A serine on one helix marked the site, offering both its backbone and its side chain for hydrogen bonds to an antibody Fv. The target was an HTH merR-type domain-containing protein from Actinomycetes. All structures and binding changes described here were computed, not measured.

Target sequence: MDANYFDLSDDTPVYVISVAAQLSGLHPQTLRQYDRLGLVCPGRTAGRGRLYSTRDIIQLREVQRLSQEEGINLAGIKRILELENEALRLREEVHRLRAEMQMVRALIRYELPPGA

Starting Fv: VH: EVQLQESGPSLVKPSQTLSLTCSVTGDSSTRGLWSWIRKFPGNKLEYMGYIVYDGYTYYHPSLKSRISITRDTSKNQHYLQLSSVTTEDTATYYCANALLEYWGEGTLVTVSA VL: DIVLTQSPATLSVTPGDSVSLSCRASQSVENNLHWYQQKSHESPRLLIKYASELASGIPSRFSGSGSGTDFTLSINSVETEDFGMYFCQQSESLPLTFGGGTKLEIK

A model of the two together, with the target as the first chain:
């Protein structure tokens, strides 16, 4: 579609802290606090400068939503994010196992006589 | 590597709208957030604002009532419009990438009656 | 807005001299301070990122130091190609702001 438009991946760090703060509706000091707490950890340049990705911005917005709209403290938010990541991993594993089971079931139908 | 080029009229009359185009070419690894910066006579640089590839914009507060930054993703172009210009808007105008690593060549715009 | 004050405004030197240029921020920018060179009729060229990281393709005679509010760009053994304007720029807060520049000129 956009052959000459620049390819933007969600994981590529492109946002300096001031821009990331603006895009997330947070203050730069809050972004640093979230990094120190392990809630949202941006990429680092060779000179240890923080660079945020689009995925980081999305996660910053989610942390803010959980804090402001649901009243969850930051330690609780960190645990929620950890559990969400683990749930995602498990869902992918379940999906993979279901696909493997359908393959095994198809092979059994071809190899076993009816009623066995 | 990203390459940027500004284009547009070099002379604009007071009270008119200054309109510039930034054309972007180069390596697909470059980001889709683009900035406009201007340099006044006397070597003063002013950050004007940015546009993100999804259309979100930021404008310098002093320009907010007069500035518009837009894009055409199919042409890989970004546009600056500055309305109601005065002689104080005479400057060299640059576009740049998100990290201000890659700058266009710049285009001098003179506002004169 | 974060104001960046550069000094001196002009620095006259002979090729081979070593020089230091100063940038002071009106409030802490942590390490979010960058340095640019601009020669007559050219676009700004990034020299130093995040106070001390040398940008790609920049000669090692350039170096940066500082954090918080006080920053220094150093040029060890100035070459004739180094004369021109030097700007600092902060990315800690929007709007992004630039210093007023230091002109490095031949004595």

Numbering runs sequentially along each chain. Antibody residues are marked heavy or light, and unmarked residues belong to the target.

The first mutant, heavy R31S, replaced a CDR-H1 arginine that lay against Leu8 and Thr12. It was predicted to improve binding and became the parent, the design on which further swaps were made and judged. The serine held no steady contact, so the benefit may have come from removing a poorly placed positive charge.

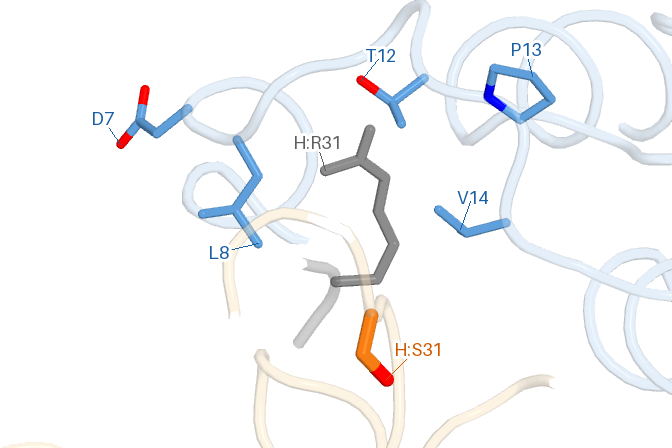
Heavy R31S near Leu8 and Thr12, with the old side chain gray, the new one orange and target residues blue. The close-ups each come from a single predicted structure, whose polar contacts are dashed; the description keeps to bonds found in a majority of the models.

In CDR-H2, heavy Y58R changed a tyrosine that rested on Gln22. The result was a predicted loss, and the tyrosine stayed. Arginine still reached Gln22, which suggested that the trouble lay in putting a flexible, charged group where a largely nonpolar ring had been.

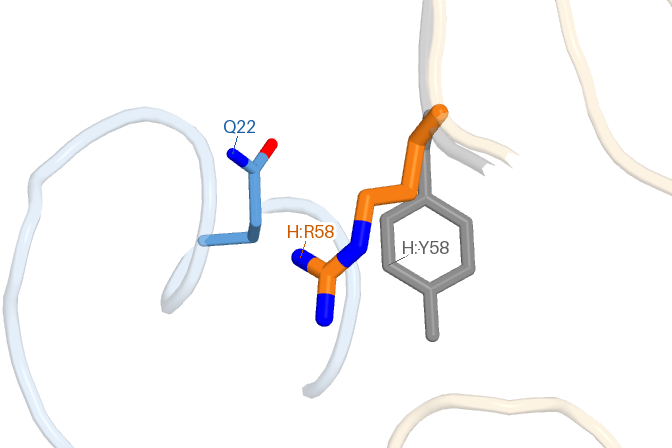
Heavy Y58R beside Gln22.

Light N31D altered a CDR-L1 asparagine that brushed Gly47, Arg48 and Gly49. This swap was predicted to impair binding and was dropped. Aspartate only grazed Arg48 and Gly49, forming no salt bridge with the arginine. Such faint contacts did not explain the loss.

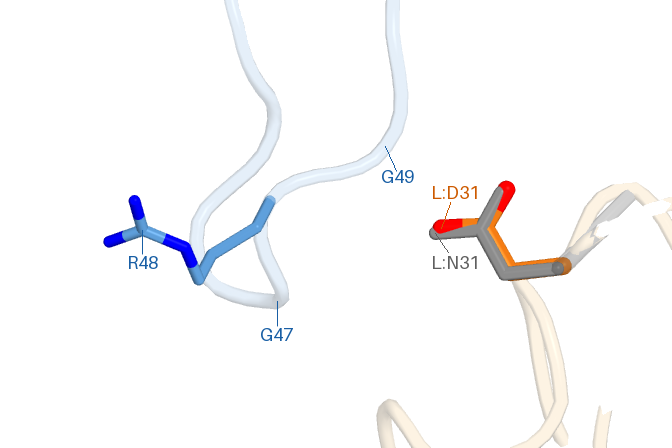
Light N31D beside Gly47, Arg48 and Gly49.

Light S93L replaced a CDR-L3 serine in marginal contact with Ser18. A predicted gain made this mutant the parent. Leucine settled against Pro28, probably helping by covering the nonpolar proline ring, which the short serine had not reached.

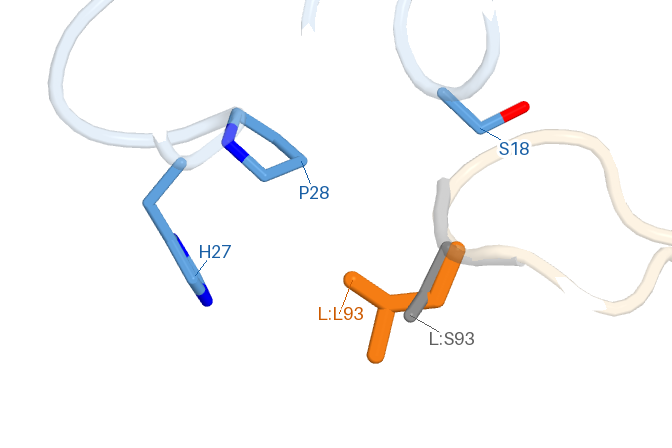
Light S93L with Ser18, His27 and Pro28.

At the same position, light L93Y exchanged the leucine on Pro28 for tyrosine. It was predicted to destabilize the complex severely, so leucine was kept. No reliable binding pose emerged, leaving no new contacts to inspect. The long, rigid ring may have been too large for the space beside the proline.

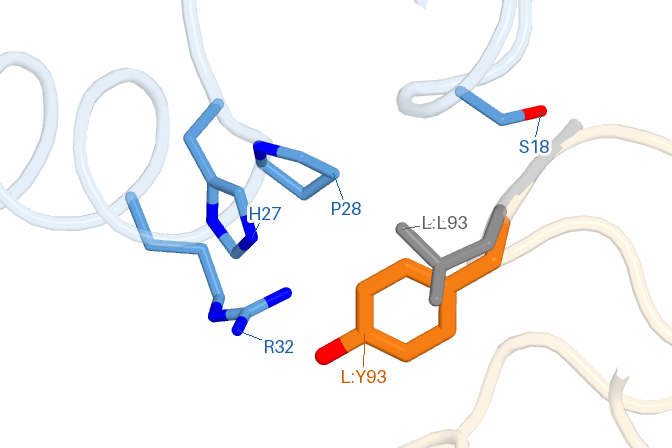
Light L93Y among Ser18, His27, Pro28 and Arg32.

Heavy S31F put phenylalanine in place of a serine that just skimmed Leu8 in the parent. Predicted binding was essentially unchanged, and serine remained. The ring also made only glancing contact with Leu8. Since small and large neutral residues fared alike, the original arginine's drawback was more plausibly charge than bulk.

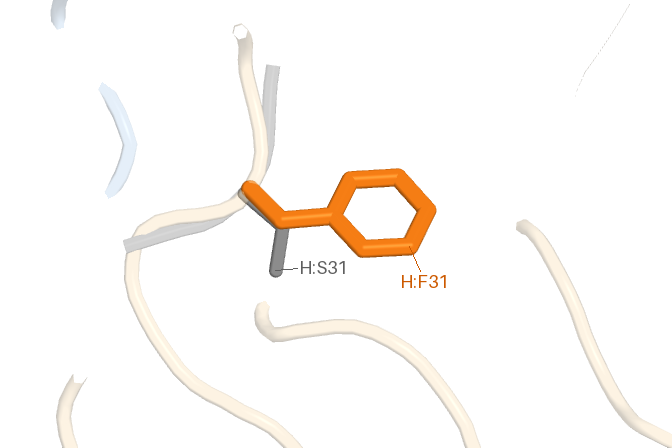
Heavy S31F, with no target residue near enough to be drawn.

Heavy Y58I substituted isoleucine for the tyrosine on Gln22. The prediction was about level with the parent, and the swap was not retained. Isoleucine touched Gln22 and Leu23, while heavy Leu33 traded contact with Val19 for Val14. Taken with the arginine mutant, this suggested that the position accepted nonpolar bulk, aromatic or not.

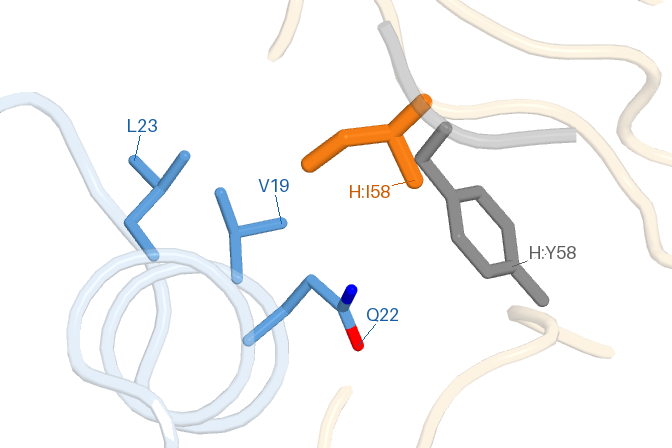
Heavy Y58I with Val19, Gln22 and Leu23.

Heavy Y50V shortened the CDR-H2 tyrosine that pressed against Val19. The predicted loss was large, and the parent stood. The mutant could not be placed on the target with confidence. Valine, although hydrophobic, probably lacked the reach and broad face needed to cover Val19.

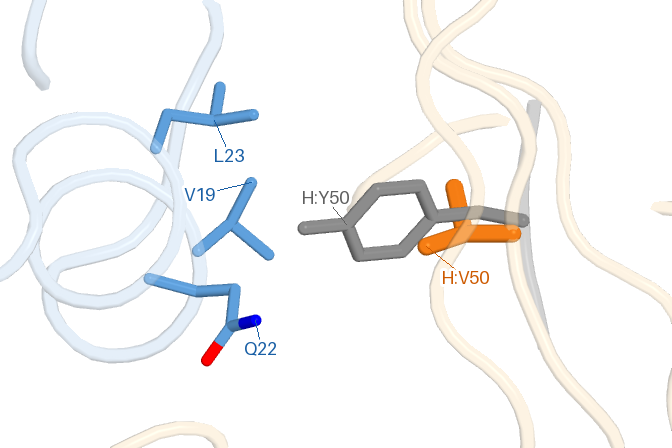
Heavy Y50V laid onto the parent's pose, with Val19, Gln22 and Leu23.

Heavy G32D added a side chain to a CDR-H1 glycine that lightly touched Leu8, Val14 and Tyr15. It was predicted to destabilize the complex and was set aside. Yet aspartate lay against Val14 and hydrogen-bonded to Thr54, and heavy Leu99 also reached Val14, though heavy Leu33 lost Val19. The cost of partly burying a charge may have outweighed the new contacts.

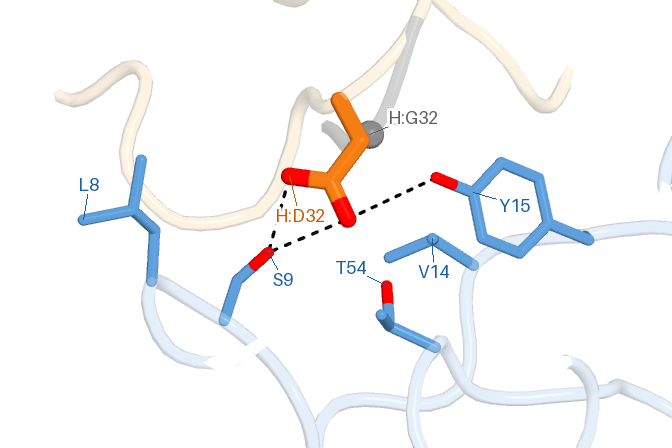
Heavy G32D among Leu8, Val14, Tyr15 and Thr54.

Light S91G removed the side chain of a CDR-L3 serine that sat against Val16 and used its backbone to hydrogen-bond with the backbone and side chain of Ser18. This was predicted to impair binding greatly, and serine was kept. The mutant had no dependable pose. Glycine could in principle make the same bonds, so lost packing or a looser loop was the likelier cause.

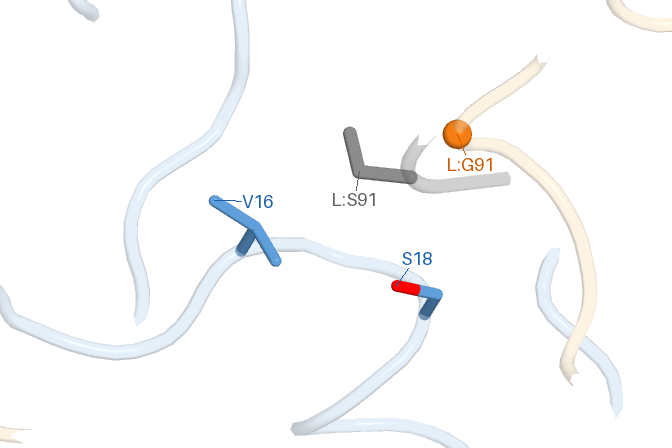
Light S91G beside Val16 and Ser18.

Heavy Y56T replaced a CDR-H2 tyrosine that leaned on Leu23. The swap was predicted to stabilize the complex, and this mutant became the parent. Threonine scarcely reached Leu23, so its contacts did not account for the gain. Perhaps removing the ring let neighboring loops sit more comfortably.

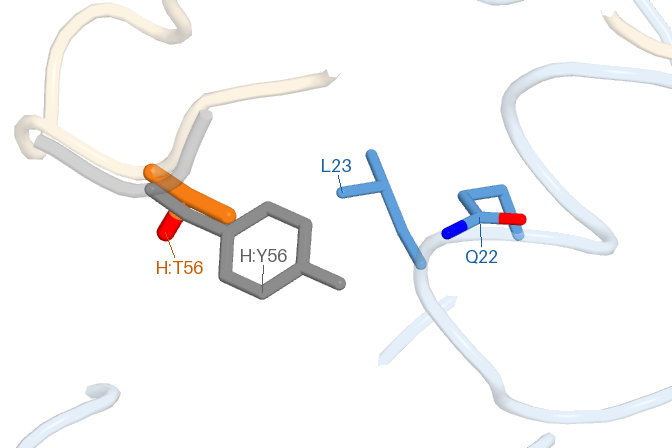
Heavy Y56T near Gln22 and Leu23.

Heavy G32N returned to the CDR-H1 glycine, whose backbone now hydrogen-bonded to Tyr15. There was no clear predicted gain or loss, and glycine stayed. Asparagine fitted against Leu8, Val14 and Tyr15 and hydrogen-bonded to Tyr15, while heavy Leu99 lost contact with Leu51. Tolerance of this similarly sized neutral residue pointed to charge as aspartate's problem, although the two mutants had different parents.

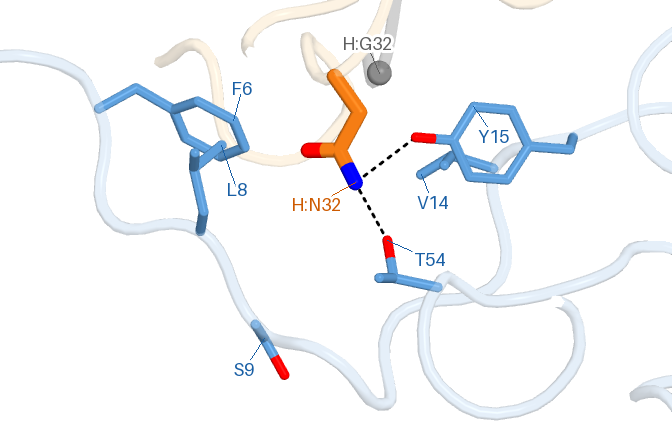
Heavy G32N among Leu8, Val14, Tyr15 and Thr54.

Heavy Y50T placed threonine where tyrosine covered Val19. A large predicted loss followed, and the swap was discarded. As with valine, no trustworthy pose was found. Both short, branched residues fared badly despite their different polarity, implying that the ring's size or shape mattered.

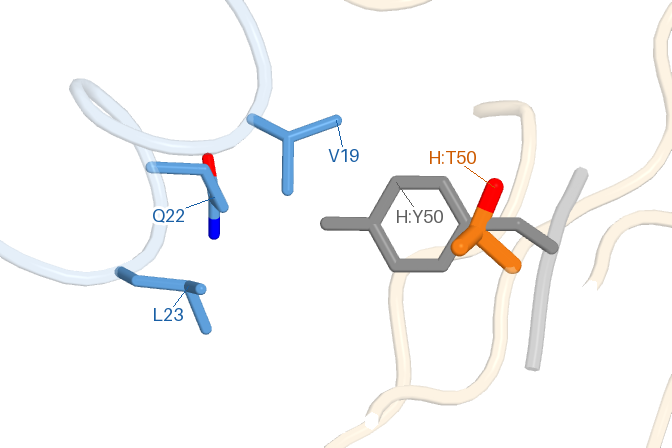
Heavy Y50T with Val19, Gln22 and Leu23.

Light E30D shortened a CDR-L1 glutamate that lay alongside Arg32. The predicted stability of the complex hardly moved, so the parent kept glutamate. Aspartate formed a salt bridge with Arg32, and heavy Tyr53 gained a hydrogen bond to Thr54. These polar bonds may have done little more than replace bonds to water.

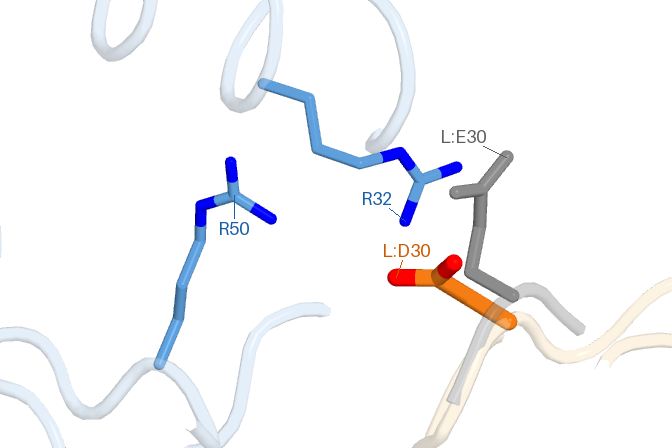
Light E30D near Arg32 and Arg50.

Heavy Y53A trimmed a CDR-H2 tyrosine that only brushed Tyr15 and Thr54 in the parent. It was predicted to leave binding much as it was and was not carried forward. Alanine made contact with Phe6. The ring had apparently contributed little, or the new contact made up for it.

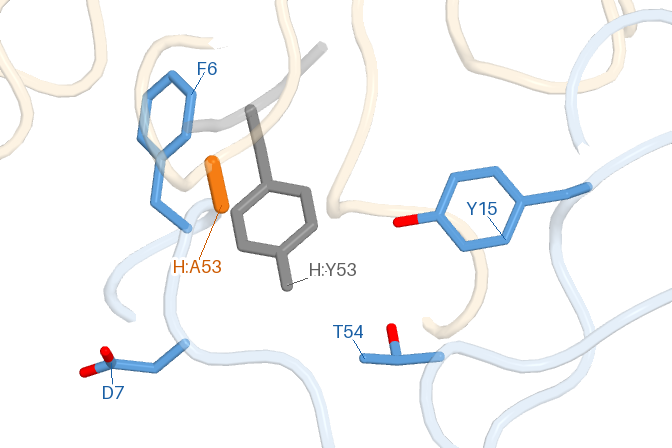
Heavy Y53A with Phe6, Asp7, Tyr15 and Thr54.

The best design overall combined heavy R31S, heavy Y56T and light S93L. It showed a large predicted gain over the start, with moderate confidence in the modelled interface.

Final Fv: VH: EVQLQESGPSLVKPSQTLSLTCSVTGDSSTSGLWSWIRKFPGNKLEYMGYIVYDGTTYYHPSLKSRISITRDTSKNQHYLQLSSVTTEDTATYYCANALLEYWGEGTLVTVSA VL: DIVLTQSPATLSVTPGDSVSLSCRASQSVENNLHWYQQKSHESPRLLIKYASELASGIPSRFSGSGSGTDFTLSINSVETEDFGMYFCQQSELLPLTFGGGTKLEIK

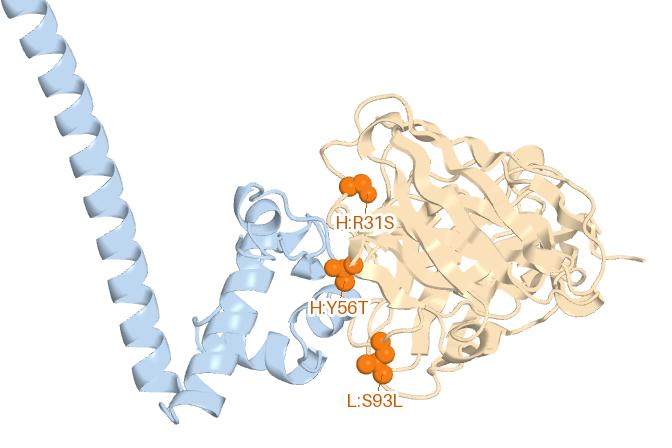
The whole final complex, with the target pale blue, the binder pale orange and the side chains changed from the start as orange spheres.

Against this target, the predictions favored a binder built around the helix bearing Ser18 and Val19. They called for a large ring such as heavy Tyr50 on Val19, light Ser91 against Val16 with its backbone bonded to Ser18, and a medium-sized aliphatic residue, light Leu93, on Pro28. Heavy Leu33 and light Leu94 added nonpolar cover around Val19, light Glu92 paired with Arg32, and light Tyr50 and light Glu53 held the stretch from Thr45 to Arg50, though none of these was varied.

Around that core, the predictions favored neutral residues at heavy 31, heavy 32 and light 31, threonine over tyrosine at heavy 56, and nonpolar bulk at heavy 58. They argued most strongly against short side chains at heavy 50, glycine at light 91 and tyrosine at light 93. They also discouraged arginine at heavy 31 or heavy 58 and aspartate at heavy 32 or light 31, even where the charged residue made more contact with the target.